# Nanobody substitutions against dinitrogenase iron-molybdenum cofactor protein

The target is the dinitrogenase iron-molybdenum cofactor protein from Eubacteriales.

Target sequence: MKVAVPSEGSNICTHFGHCESFTIAEVEDGKVLNKKVLDAPPHEPGLLPRLLAGEGVNVVIAGGMGSRAQDLFAQQNIKVISGASGPIDDALVAFIKGILKTGPNVCDH

Starting nanobody, numbered sequentially like the target: EVQLVESGGGVVQPGGSLRLSCVASRIESSIELMAWYRQTPGNQRDWLATIFFGDSTIYADSVKGRFTVSRDNAKNTVYLQMNSLRPEDTALYYCRDAFSEYWGQGTLVTVSS

Modelled complex:
């Protein structure tokens, strides 16, 4: 499966709408096999979900994401996990092991 | 509180099989992202397998090919089918919801002749 993480350097981006890039990680057999970084596309409703769907992304792990954005991902059959924070690599390992910690709230702007 | 209840443990001979169940005890519990762990006395819990959204699964190398995770959403239950059991599989087995901070009591599996 493929997991996308809104990124700010090596950390999960705290503000989904202002992320500089997205890390797409390929997960198989309890391991992260490959990672690639894509520049954030222009701000256009539905563009990012369609681009990530085209990359074969199944899951997004994000810091904060509003319900409107989450609905757009759901239209592409992409599951969103919100409220994550910290280093991308730690979140990916925690996701694989089914122990990903998330905050109780979504960070909006 | 969200609780997951493990069951199906028991005593089995080497080469035998058991199926463990993990049932969410409250309606607000989610079984969408679940993991199985096991623990022997004096050791950390070892990760065994995770079942993801859409029923994709991954396994630790030590159990791959012998253990199978499945989900029944109608029963709010995740299963661990354990085949070709070995004495080193003797442990206390736990399931865990990805978003919970709590461990249950677990279910004991003993593999001995």
């Amino acid at each position: 499966m493929k997991v996308a993480v809104p990124s700010e350097g090596s950390n999960i981006c705290t503000h989904f709408g202002h992320c500089e890039s997205f890390t797409i990680a390929e997960v198989e057999d309890g391991k992260v096999l490959n990672k690639k970084v894509l520049d954030a596309p222009p701000h256009e409703p539905g563009l990012l979900p369609r681009l990530l769907a085209g990359e074969g992304v199944n899951v997004v792990i994000a810091g904060g994401m509003g319900s409107r954005a989450q609905d757009l991902f759901a239209q592409q059959n992409i599951k969103v996990i919100s409220g994550a924070s910290g280093p991308i690599d730690d979140a990916l390992v925690a996701f694989i092991k089914g122990i990903l910690k998330t905050g109780p709230n979504v960070c909006d702007h | 509180e969200v609780q997951l209840v493990e069951s199906g443990g028991g005593v089995v001979q080497p080469g035998g099989s058991l199926r463990l169940s993990c049932v969410a005890s409250r309606i607000e519990s989610s079984i969408e992202l679940m993991a199985w762990y096991r623990q022997t006395p004096g050791n950390q819990r070892d990760w065994l397998a995770t079942i993801f959204f859409g029923d994709s699964t991954i396994y630790a190398d030590s159990v791959k090919g012998r253990f199978t995770v499945s989900r029944d959403n109608a029963k709010n239950t995740v299963y661990l089918q354990m085949n070709s059991l070995r004495p080193e599989d003797t442990a206390l087995y736990y399931c865990r919801d990805a978003f919970s901070e709590y461990w249950g009591q677990g279910t004991l599996v003993t593999v001995s002749s």

All structures and effects on binding here are computed predictions, not measurements.

## The CDR2 and CDR3 loops

Q: What does F53L/A98L do to the starting nanobody?

A: The predicted effect is negative. Originally, Phe53 in CDR2 rests against the target's Val59, Lys79 and Ile81, while Ala98 in CDR3 meets target Gly98. The new design has no reliable pose, so either substitution could be responsible. The start remains the baseline, which changes only when a design scores above it.

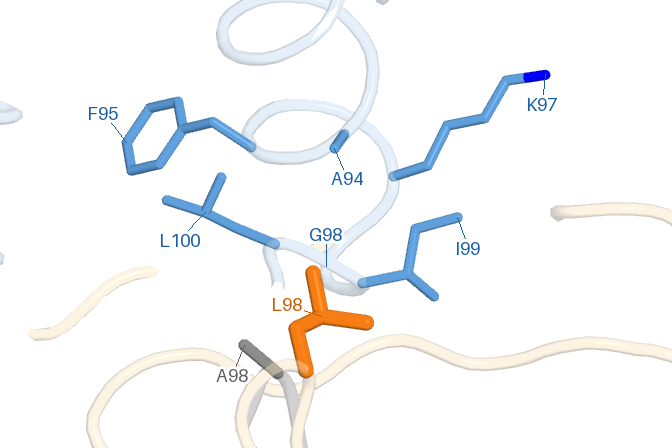
A98L overlaid on the baseline pose near target Phe95, Gly98 and Leu100, with the old side chain gray, the new one orange and target residues blue. In every panel, a dashed line is a polar contact in that particular model; the text goes by what most predictions agree on, which may be fewer bonds.

Q: What about F53I/A98V at the same positions?

A: This design also scores below the baseline and cannot be placed with confidence. Both pairs remove an aromatic ring and enlarge a small side chain, which suggests lost packing, crowding or both.

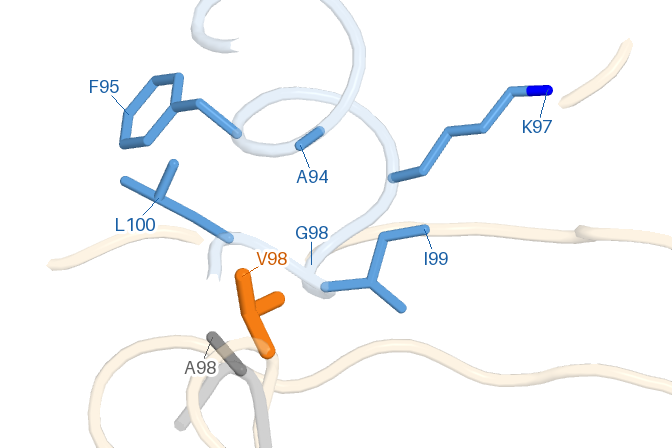
A98V overlaid on the baseline pose near target Gly98 and Leu100.

Q: How does F52Y/D97S fare?

A: It is a poorer predicted binder. Phe52 normally lies against the target's Met1, Phe95 and Ile96, whereas Asp97 only grazes target Gly98. Tyrosine's hydroxyl may suit that greasy patch poorly, but no dependable pose supports the idea.

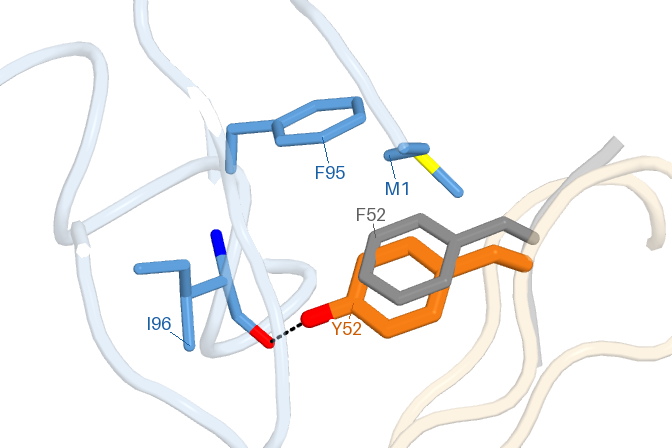
F52Y beside target Met1, Phe95 and Ile96.

Q: What happens with E101Q alone?

A: The design is predicted to bind more weakly. Glu101 in CDR3 has no consistent target partner, and the glutamine version has an uncertain pose, so contacts do not explain the result.

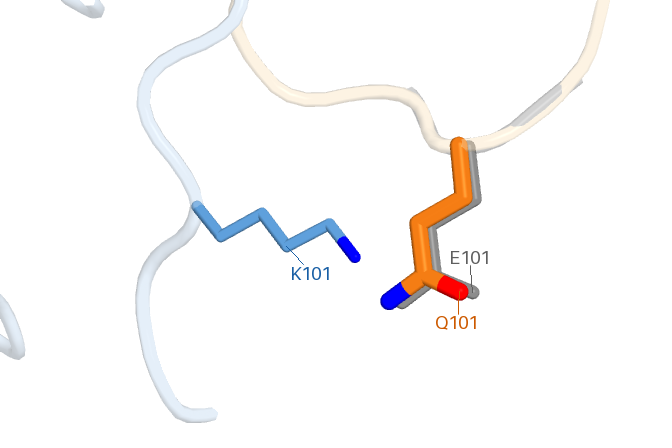
E101Q overlaid on the baseline pose near target Lys101.

## Around the target's helix

Q: How does A35T/T50L compare?

A: It scores below the baseline, with no trustworthy pose. Ala35 in CDR1 only brushes target Lys97 and Gly98, but Thr50 in CDR2 hydrogen-bonds to the backbone of target Ile96. Leucine lacks threonine's hydroxyl, which may contribute.

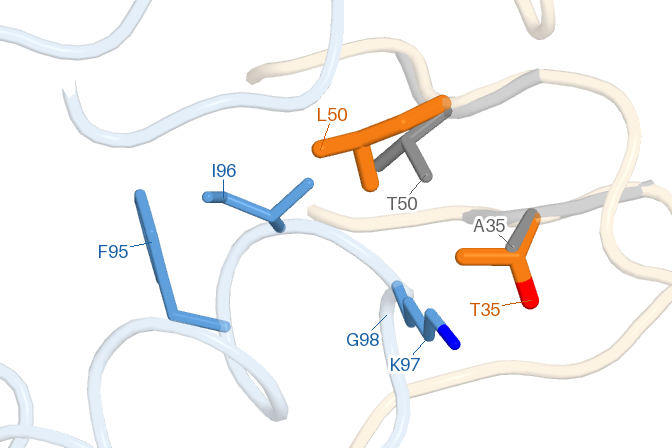
T50L and A35T overlaid on the baseline pose near target Ile96, Lys97 and Gly98.

Q: What comes of L33H/F99L?

A: Predicted binding is about the same, and the baseline stays. In CDR1, His33 keeps leucine's contact with target Phe95, hydrogen-bonds to its backbone and reaches target Gly98, whose backbone also gains a bond from binder Arg96. In CDR3, Leu99 loses phenylalanine's contact with target Ile81. The gains and loss may cancel.

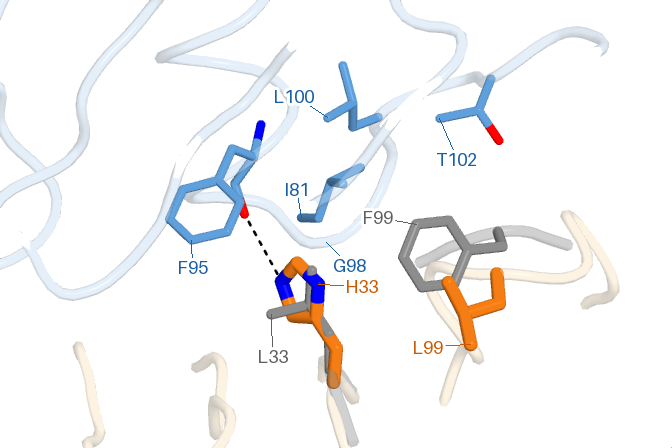
L33H and F99L with target Ile81, Phe95 and Gly98.

Q: What is the effect of F52S?

A: The design is expected to be a weaker binder, and its placement is uncertain. Small, polar serine probably cannot cover target Met1, Phe95 and Ile96 as the ring does. This single substitution argues directly for Phe52.

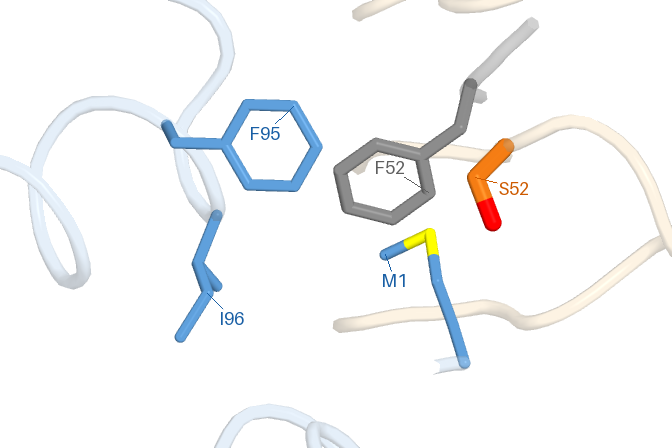
F52S beside target Met1, Phe95 and Ile96.

## The target's loops and strands

Q: Where does I58E/A98G land?

A: It scores above the baseline and replaces it. In CDR2, Ile58 touches target Asp29 and Ile96, whereas Glu58 lies along target Val27, Glu28 and Gly30 and hydrogen-bonds to the backbone of Asp29 and Gly30. Backbone amides can bond to a carboxylate even in an acidic loop. Meanwhile, binder Gly98 trades alanine's contact with target Gly98 for a backbone-to-backbone bond with target Leu100. Either substitution could supply the gain.

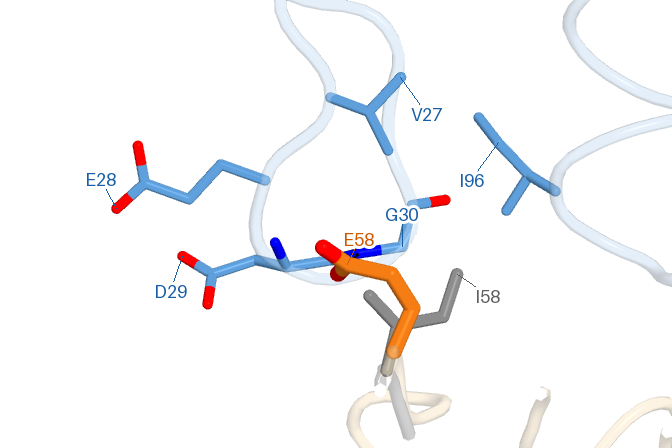
I58E with target Val27 through Gly30 and Ile96.

Q: What does adding S56H do?

A: The design is predicted to bind more tightly and becomes the baseline. Ser56 in CDR2 scarcely reaches target Met1, while histidine sits against it, probably because the larger ring spans the gap.

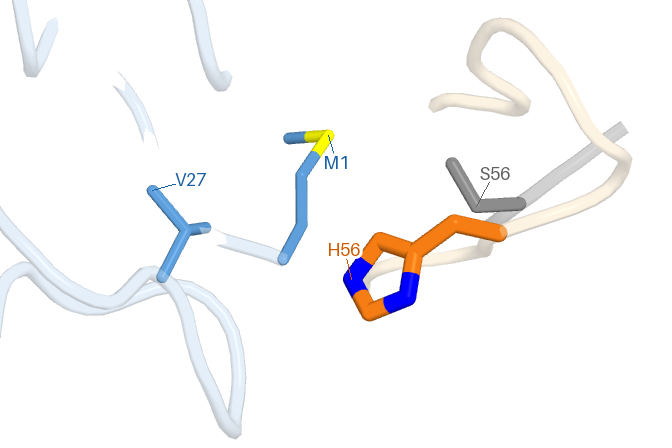
S56H near target Met1 and Val27.

Q: How does E58I/E101Q turn out?

A: The predicted effect is strongly negative. Ile58 returns to target Ile96 and gives up glutamate's loop bonds, and binder Phe53 loses a contact it has acquired with target Phe95. Residue 101 only skims target Lys101 either way. The lost bonds are a plausible cause, though E101Q may contribute.

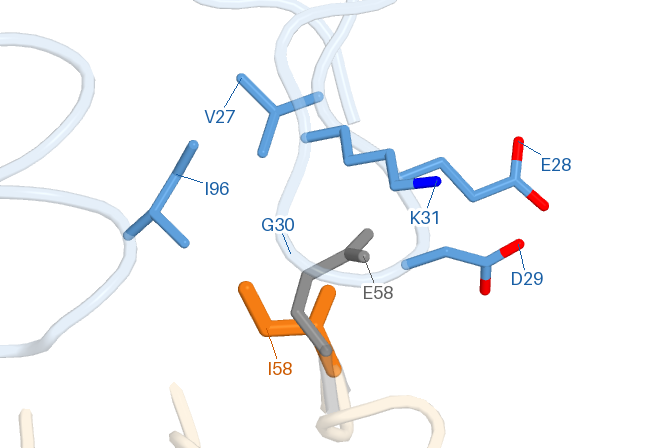
E58I with target Asp29, Gly30 and Ile96.

Q: And I31L/F99I?

A: This is a better predicted binder, and both substitutions carry forward. Residue 31 in CDR1 makes no lasting target contact before or after, and binder Ile99 drops phenylalanine's contact with target Ile81. Elsewhere, binder Glu101 gains hydrogen bonds to the backbone and side chain of target Thr102, and framework Trp103 meets target Ile99. The benefit may be indirect, through a resettled CDR3.

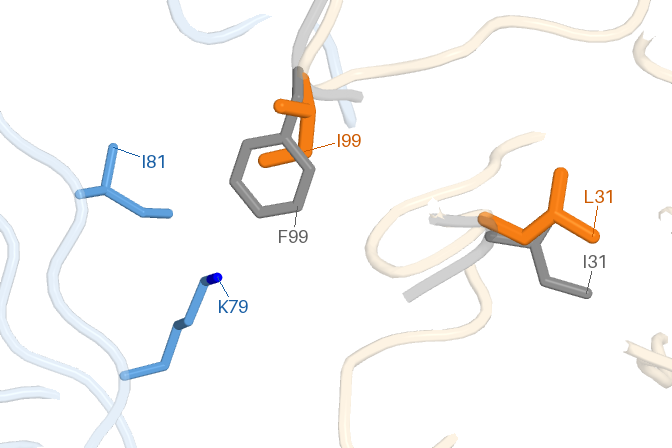
F99I and I31L with target Lys79 and Ile81.

Q: What does M34I/E101Q change?

A: The design scores about level with the baseline and is not kept. Neither methionine nor isoleucine at CDR1 position 34 steadily engages the target. Gln101 still bonds to target Thr102, although the bond to its backbone and binder Trp103's contact disappear.

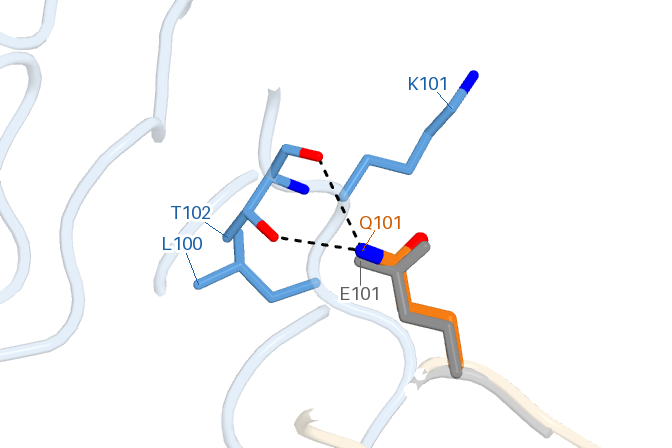
E101Q beside target Leu100, Lys101 and Thr102.

Q: How does T50M/E58D fare?

A: It is expected to be a much weaker binder, and no reliable pose emerges. Methionine lacks the hydroxyl that Thr50 offers target Ile96, and aspartate may be too short to reach the target backbone at Asp29 and Gly30. Their effects cannot be separated.

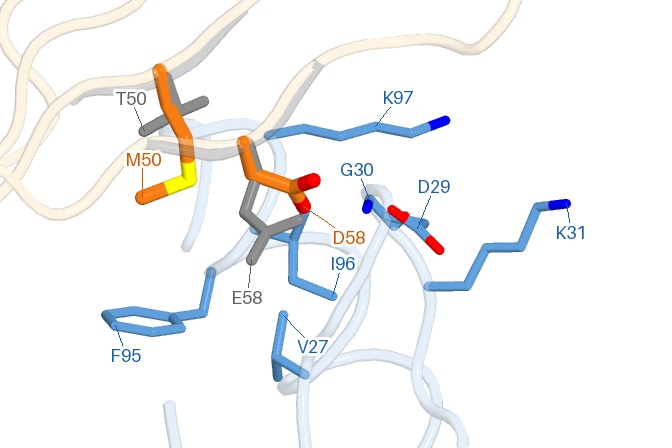
E58D and T50M overlaid on the baseline pose near target Asp29, Gly30 and Ile96.

Q: What does E101Q alone do on the current baseline?

A: Predicted binding is essentially unchanged, so Glu101 stays. Glutamine again keeps a bond to target Thr102, while the backbone bond and binder Trp103's contact go. The same substitution scores below the baseline when made in the starting design, so its effect appears to depend on context.

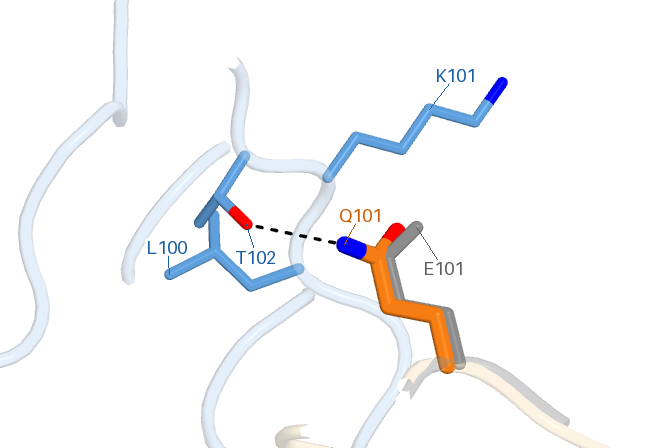
E101Q with target Leu100, Lys101 and Thr102.

## The helix and its neighbouring surfaces

Q: What happens with R96F in CDR3?

A: The design is a poorer predicted binder. Arg96 touches target Ile99 and by now hydrogen-bonds to the backbone of target Gly98. Phenylalanine touches both, but its ring cannot make that bond, which may explain the drop. Binder Leu33 also shifts from target Phe95 to Gly98, and binder Trp103 loses target Ile99.

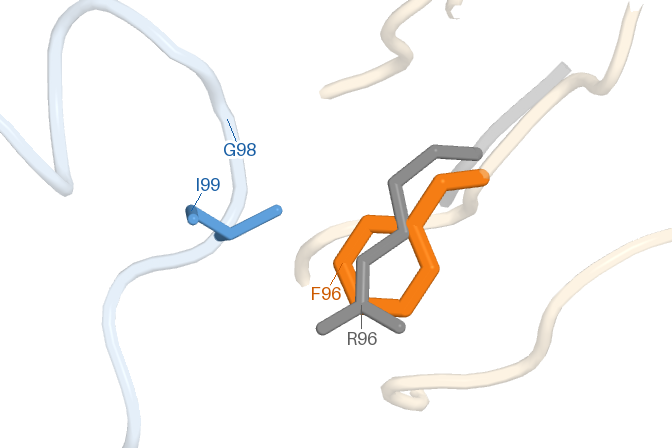
R96F beside target Gly98 and Ile99.

Q: Where does L33F/F52P land?

A: It scores far below the baseline. Phe33 keeps target Phe95 and adds Gly98, while Pro52 keeps target Met1 and Phe95 but loses Ile96, against which binder Thr50 now packs. Binder Glu101 exchanges its bonds to target Thr102 for contact with Lys101, and binder Trp103 disengages. Proline may distort CDR2, though the bulkier Phe33 could also shift the fit.

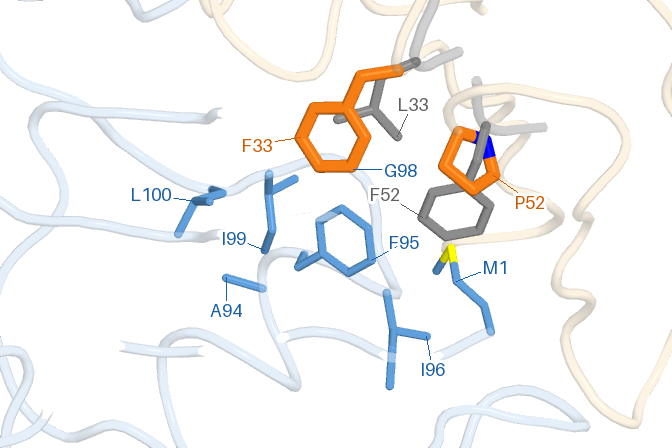
F52P and L33F with target Met1, Phe95, Ile96 and Gly98.

Q: What comes of T50W/H56R?

A: The design is predicted to bind far more weakly, and its pose is unresolved. Tryptophan may be too large for the spot where Thr50 bonds to target Ile96, and arginine may fit against target Met1 less well than histidine.

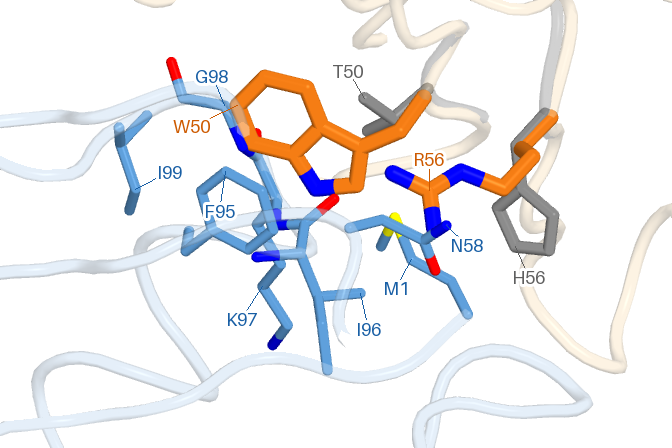
H56R and T50W overlaid on the baseline pose near target Met1 and Ile96.

Q: How does F53K/E101G compare?

A: The predicted effect is strongly negative. Lys53 holds none of phenylalanine's contacts with target Val59, Lys79, Ile81 and Phe95, plausibly because a positive charge suits neither a greasy patch nor a neighbouring lysine. Gly101 loses the bonds to target Thr102, so both substitutions may matter. Binder Trp103 also leaves target Ile99, while binder Glu58 picks up target Ile96.

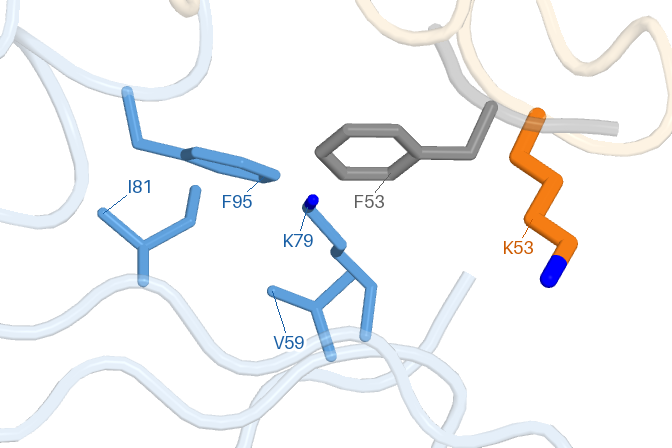
F53K with target Val59, Lys79, Ile81 and Phe95.

## The whole interface

The best design carries I31L/S56H/I58E/A98G/F99I. It is a far better predicted binder than the start, and its interface is modelled with moderate confidence.

Final sequence: EVQLVESGGGVVQPGGSLRLSCVASRIESSLELMAWYRQTPGNQRDWLATIFFGDHTEYADSVKGRFTVSRDNAKNTVYLQMNSLRPEDTALYYCRDGISEYWGQGTLVTVSS

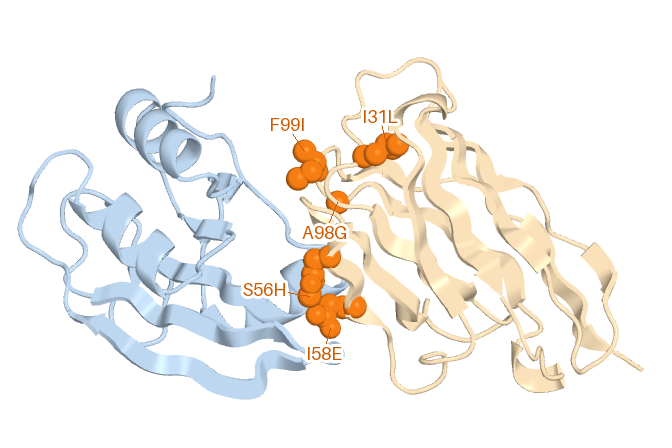
The final complex, with the target pale blue, the binder pale orange and side chains that differ from the start as orange spheres.

The predictions favor a hydrophobic centre: Phe52 against target Met1, Phe95 and Ile96, and Phe53 against target Val59, Lys79, Ile81 and Phe95. The binder's Leu33, Trp47, His56 and Trp103 extend this packing, with His56 the only gain traced to a single substitution.

Around that centre, they favor polar side chains that reach the target's backbone: binder Tyr37 to Lys97, Thr50 to Ile96, Glu58 to Asp29 and Gly30, Arg96 to Gly98, and Glu101 to Thr102. Glutamine also serves at 101 in the final design. Salt bridges join binder Glu32, Asp61 and Lys64 to target Lys79, Lys31 and Asp29, respectively.

The predictions disfavor replacing either central phenylalanine or Arg96, enlarging binder positions 50 or 98, and shortening Glu58 or making it nonpolar. The evidence is most direct for Phe52 and Arg96, since the other cautions rest on paired substitutions.